# Designing a nanobody against ribosomal protein bS16

A methionine sits on a helix of the target, its flexible, nonpolar side chain flanked by a glutamate about one turn before it and an arginine about one turn after. The target is bS16, a protein of the small ribosomal subunit, from Bdellovibrionales, and the binder is a 120-residue nanobody (VHH).

Target sequence: MVVIRLARFGKKHLSLYRVTVADQKYAATGRYLEIVGHFNQIPKGKDVGLTLKMDRVNHWIKLGAKPTERVMGLIRKYEKTEQKT

Starting nanobody: QVQLQESGGGLVQAGGSLRLSCAASGSTSSIDRFGWYRQAPGKEREFVAGILFRSITDYADSVKGRFTISRDNDTVYLQMNSLKPEDTAVYYCAAASRGYSFKESSFDYWGQGTQVTVSS

Folding the sequences together gives this model.
């Protein structure tokens, strides 16, 4: 099953994530089909905390990919932020 | 605990336009999905359009390019252009707080419907 999920990466002292489309059977930091965003759980100063390629997210959801609850929350947050600007 | 109220239905000549509105009230803070369904007499209710969050949309093939779903807070709209007699139906608004599917069974709340009649 294809899922949209967070894959941790980056420095040991920072929690950085890619928003990835992947087959569920692979490890979260393993093989993936596409990167559709980035999430910095603890952004500092001028760091951008969340980016999403919403056209790619929409594309994969229409094809039946299942977003995790964390990803659903990030999409909701992203759209509220974008609507205000 | 969510109530949905459709409005904007009516009689319109073929080729004309209507805009349906669906206002959600009650415990609406967690509603992620809205959908529009329609049911013509003697037919099963069918999907028309759906919106997840604010920008993830899907449409039935029969209405692509003619209908546009949009959302403003707890109100969802269906702009219907180039209407045809086969668009005649009762249009229902649906809502759900979780999930990502636009399948009919995935929606928790339903409005009472608004009649759209397209004359030739």
């Amino acid at each position: 099953m294809v899922v949209i999920r967070l894959a941790r990466f980056g420095k040991k002292h920072l929690s950085l994530y890619r928003v990835t489309v992947a087959d569920q059977k692979y490890a979260a930091t393993g093989r993936y089909l596409e990167i559709v965003g980035h999430f910095n759980q603890i952004p500092k100063g001028k760091d951008v905390g969340l980016t999403l390629k919403m056209d790619r997210v929409n594309h994969w959801i229409k094809l039946g990919a299942k977003p995790t609850e964390r990803v659903m929350g990030l999409i909701r947050k992203y759209e509220k932020t974008e609507q205000k600007t | 605990q969510v109530q949905l109220q459709e409005s904007g239905g009516g009689l319109v000549q073929a080729g004309g336009s209507l805009r349906l509105s669906c206002a959600a009230s009650g415990s609406t803070s967690s509603i992620d999905r809205f959908g529009w369904y329609r049911q013509a007499p003697g037919k099963e209710r069918e999907f028309v359009a759906g919106i997840l969050f604010r920008s993830i949309t899907d449409y039935a093939d029969s209405v692509k390019g003619r209908f546009t779903i949009s959302r403003d807070n707890d109100t969802v709209y269906l702009q219907m252009n180039s209407l045809k007699p086969e668009d005649t139906a009762v249009y229902y608004c649906a809502a759900a707080s979780r999930g990502y599917s636009f399948k009919e069974s995935s929606f928790d709340y339903w409005g009472q419907g608004t009649q759209v009649t397209v004359s030739s």

All structures and binding effects described here are computed predictions, not laboratory measurements. Numbering is sequential along each chain and follows no antibody scheme. Each step makes one or more substitutions in the template, meaning the best design so far, and is compared with it. The starting nanobody has no reliably predicted position on the target.

## Step 1: D58->E

D58->E, in the binder's CDR2, scores below the template. The substitution keeps the negative charge and lengthens the side chain by one carbon. Neither design is placed with confidence, so contacts cannot explain the drop. D58 stays.

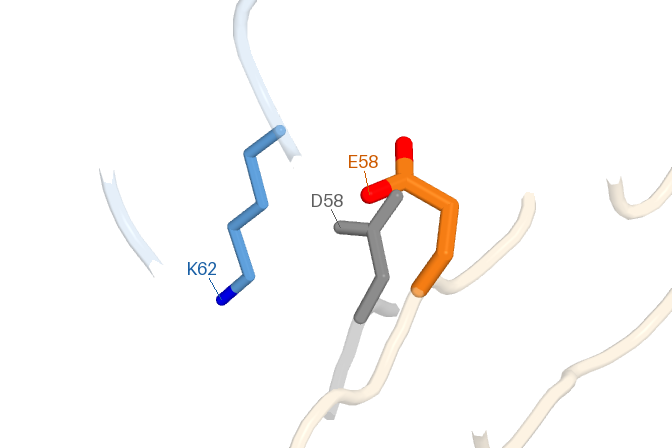
Binder D58->E beside target K62, with the old side chain in gray, the new one in orange and the target residue in blue. Here and below, any dashes link polar atoms that lie close in one sampled model; some don't hold up in repeat predictions, and the text doesn't count them.

## Step 2: I56->T

With I56->T in CDR2, the design scores below the template. Threonine is smaller and more polar than isoleucine, so lost hydrophobic surface may matter, although there is no dependable complex in which to check this. I56 is retained.

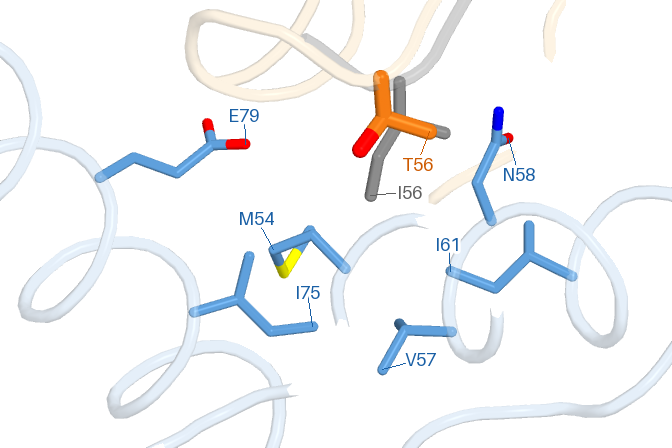
Binder I56->T with target M54, V57, N58, I61, I75 and E79.

## Step 3: R98->K

The CDR3 substitution R98->K scores about level with the template and is not adopted. Both side chains are long and positive, and neither gives the nanobody a well-defined place on the target.

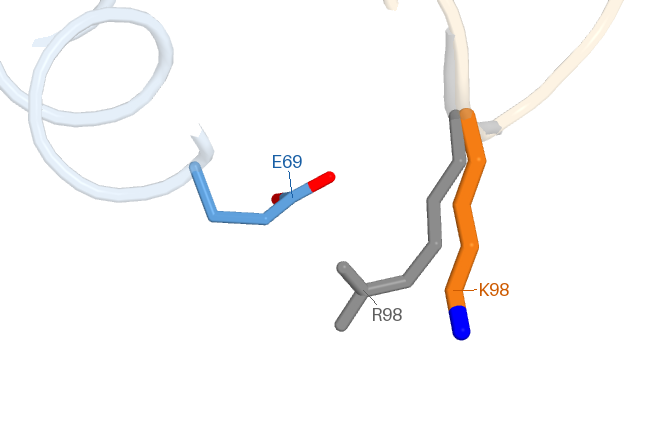
Binder R98->K with target E69.

## Step 4: D32->R

D32->R, in CDR1, scores above the template and is carried forward. Where the aspartate design had no trustworthy placement, a defined complex now appears. Binder R32 forms a salt bridge with target E69 and rests against M72, the helical methionine. Reversing the charge plausibly turns repulsion from E69 into attraction, enough to outweigh the nearby positive charge of target R76.

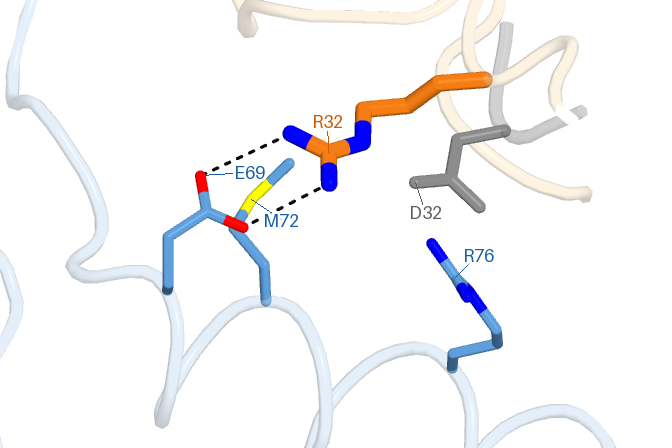
Binder D32->R with target E69, M72 and R76.

## Step 5: S55->H

S55->H in CDR2 scores far below the template. Binder S55 hydrogen-bonds to target E79 through both its backbone and its hydroxyl, whereas the histidine variant cannot be placed reliably. A bulky ring probably cannot reproduce that close fit around the carboxylate. Serine stays.

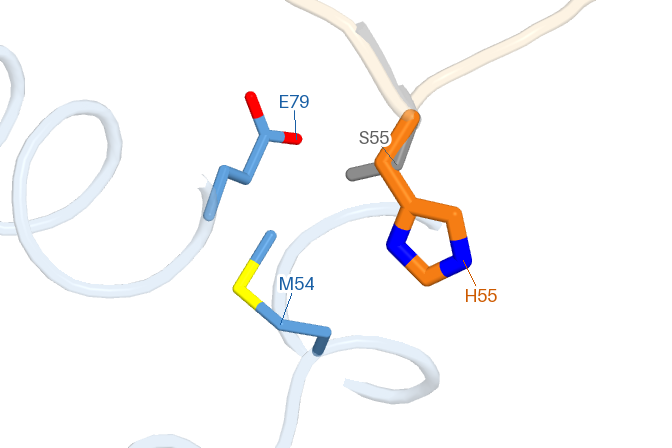
Binder S55->H with target M54 and E79.

## Step 6: R32->N

The R32->N variant scores far below the template. Arginine's salt bridge to target E69 and its packing against M72 give way to an uncertain complex. Asparagine is neutral and much shorter, so it likely lacks both the charge and the reach for this role. R32 remains.

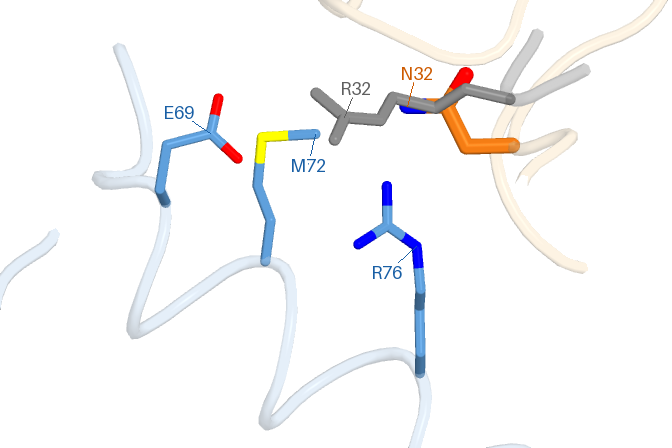
Binder R32->N with target E69, M72 and R76.

## Step 7: F53->Y

F53->Y in CDR2 leaves the score essentially unchanged. Either ring lies against target M72, I75 and R76, and tyrosine adds a hydrogen bond to the backbone of M72. That bond may only repay the cost of removing the hydroxyl from water. The template keeps F53.

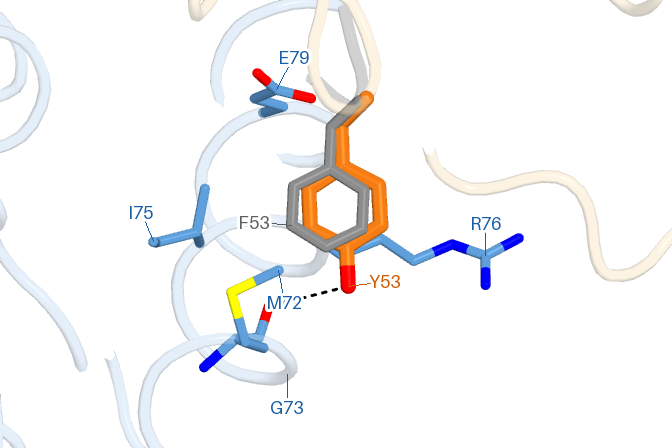
Binder F53->Y with target M72, G73, I75, R76 and E79.

## Step 8: D58->F

D58->F puts the design far below the template. Binder D58 lies against target K62, and with phenylalanine the prediction no longer settles on a convincing arrangement. An acid seems a better neighbor for this lysine than a large, uncharged ring, and D58 is kept.

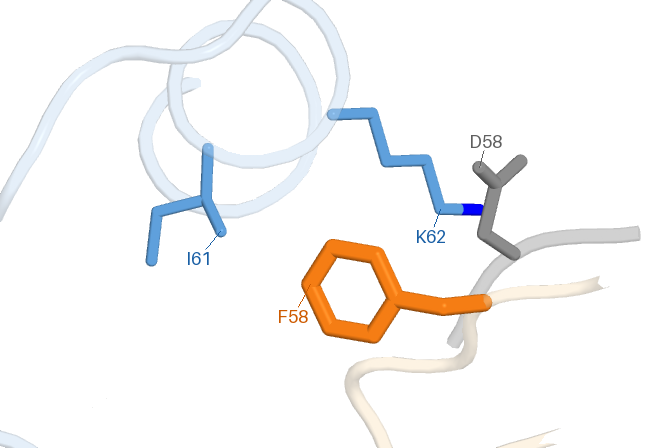
Binder D58->F with target I61 and K62.

## Step 9: F53->G and I56->M

Together, F53->G and I56->M score far below the template, and both are discarded. In the template, binder F53 covers target M72, I75 and R76, while binder I56 meets target M54, N58, I61 and I75. The variant has no credible placement. Glycine removes a whole nonpolar side chain and loosens the backbone, and methionine trades a branched shape for a flexible one. Either or both could be responsible.

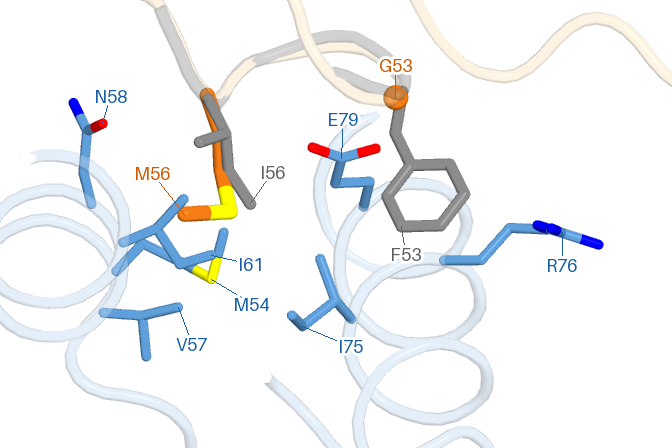
Binder F53->G and I56->M laid onto the template's pose, with target residues including M54, N58, I61, I75 and R76.

## Step 10: L52->V and R54->E

The CDR2 pair L52->V and R54->E scores below the template and is dropped. Beforehand, binder L52 touches target M72, and binder R54 leans on target Q83 while its backbone hydrogen-bonds to E79. Afterward, the complex is uncertain. Valine may be too short to reach M72, and glutamate may be repelled by E79, but this step cannot separate the two effects.

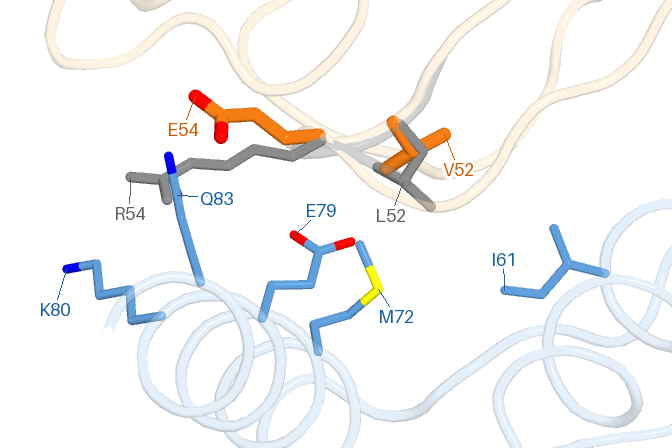
Binder L52->V and R54->E laid onto the template's pose, with target I61, M72, E79, K80 and Q83.

## Step 11: F53->W

With F53->W, the design scores far below the template. Phenylalanine fits against target M72, I75 and R76, but the tryptophan variant finds no clear position. Since tyrosine is tolerated, the likely obstacle is the width of the fused ring system. Tryptophan is not adopted.

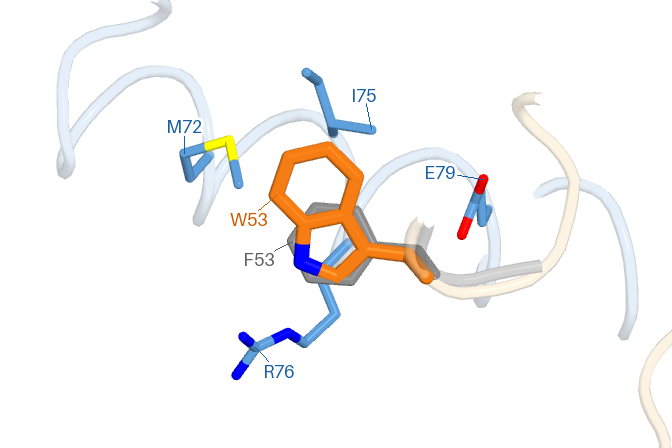
Binder F53->W laid onto the template's pose, with target M72, I75, R76 and E79.

## Step 12: R32->K

R32->K scores far below the template. Lysine preserves the charge, yet the defined complex, with arginine against target E69 and M72, is lost. Positive charge alone therefore appears insufficient. Arginine's longer reach and flat guanidinium group may let it pair with the glutamate while lying on the methionine. R32 stays.

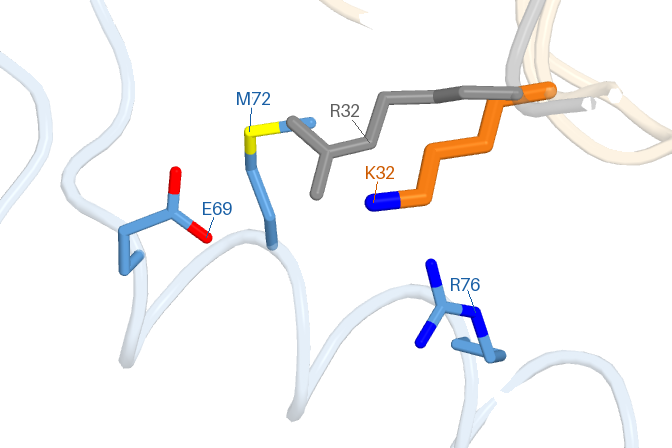
Binder R32->K with target E69, M72 and R76.

## Step 13: F53->L

The F53->L variant scores above the template and replaces it. Leucine touches the same target residues as phenylalanine: M72, I75 and R76. The gains are among its neighbors, as binder L52 now reaches target I61, and binder R54 and S55 pack against target E79. A smaller hydrophobic side chain may let the whole loop sit closer, which also fits the poor result with tryptophan.

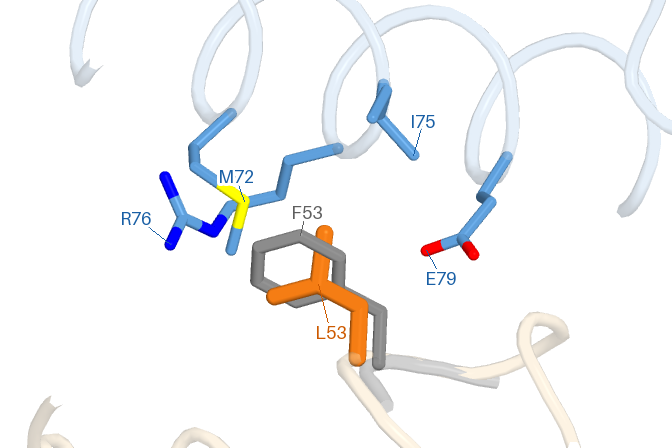
Binder F53->L with target M72, I75, R76 and E79.

## Step 14: R54->Y and T57->K

Combining R54->Y and T57->K in CDR2 lifts the score above the template, and both are carried forward. Binder Y54 keeps arginine's packing and backbone hydrogen bond with target E79 and adds packing against R76. Binder R32 is also no longer close to the like charge of target R76. Binder K57, like threonine before it, only grazes target N58 and K62. The contacts change more at position 54, but neither substitution is tested alone, so the credit belongs to the pair.

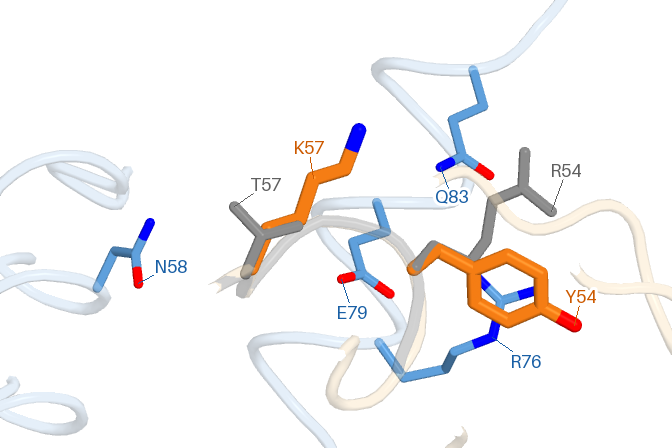
Binder R54->Y and T57->K with target N58, R76, E79 and Q83.

## Step 15: I56->L

I56->L scores above the template and is kept. Leucine retains isoleucine's contacts with target M54, N58 and I75 but gives up I61, while the backbone of binder K57 gains a hydrogen bond to target N58. The two side chains are isomers, so shape is the likely cause: moving the branch away from the backbone may let the loop make that bond.

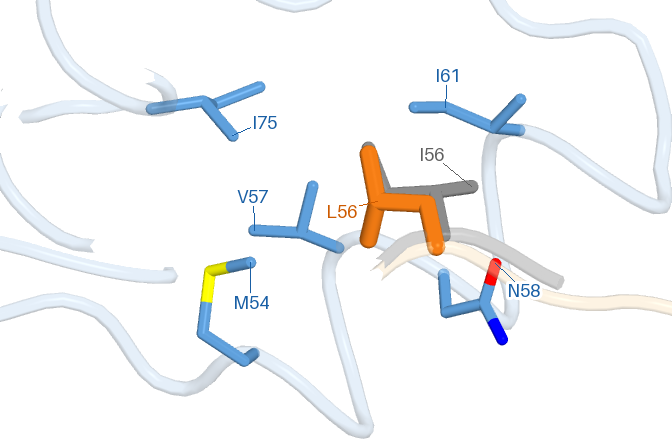
Binder I56->L with target M54, V57, N58, I61 and I75.

## Step 16: D58->V

D58->V scores far below the template. By now, binder D58 both packs against target K62 and forms a salt bridge with it. Valine cannot make that ion pair, and the variant has no dependable placement. Given the results with phenylalanine and glutamate, both the charge and the short length of aspartate seem to matter. D58 remains.

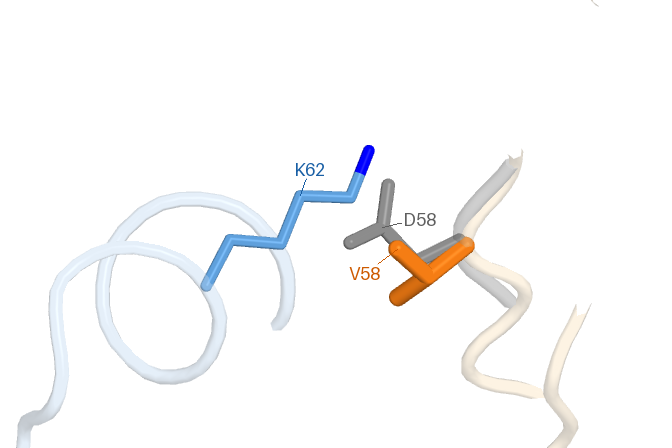
Binder D58->V laid onto the template's pose, with target K62.

## The resulting design

The best design is the template from step 15, which carries D32->R, F53->L, R54->Y, I56->L and T57->K. It scores far above the starting nanobody, and its interface is predicted with moderate confidence.

Final nanobody: QVQLQESGGGLVQAGGSLRLSCAASGSTSSIRRFGWYRQAPGKEREFVAGILLYSLKDYADSVKGRFTISRDNDTVYLQMNSLKPEDTAVYYCAAASRGYSFKESSFDYWGQGTQVTVSS

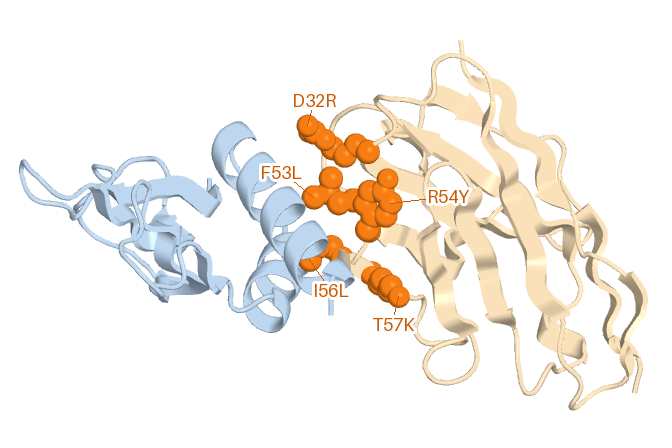
The whole final complex, with the target in pale blue, the binder in pale orange and the side chains that differ from the start as orange spheres.

## What the predictions favor against bS16

The modelled interface is a hydrophobic patch bordered by charges, and CDR2 covers most of it. The predictions favor medium-sized aliphatic side chains there: binder L52 on target I61 and M72, binder L53 on target M72 and I75, and binder L56 on target M54, N58 and I75.

Around the patch, they favor arginine at binder position 32 for target E69, a small hydroxyl side chain at 55 for target E79, and aspartate at 58 for target K62. Binder Y54 and K57 are supported only as a pair, with the tyrosine lying on target R76 and their backbones bonding to target E79 and N58, respectively. In CDR3, binder Y100 hydrogen-bonds to the backbone of target G64 and rests on A65, K66 and P67, although no step tests it.

For predicted binding, avoid tryptophan at binder position 53, histidine at 55, threonine at 56 and nonpolar residues at 58. The pairs F53->G with I56->M and L52->V with R54->E are also disfavored. At the salt bridges, even R32->K and D58->E score lower, so the predictions favor matching a side chain's length and shape as well as its charge.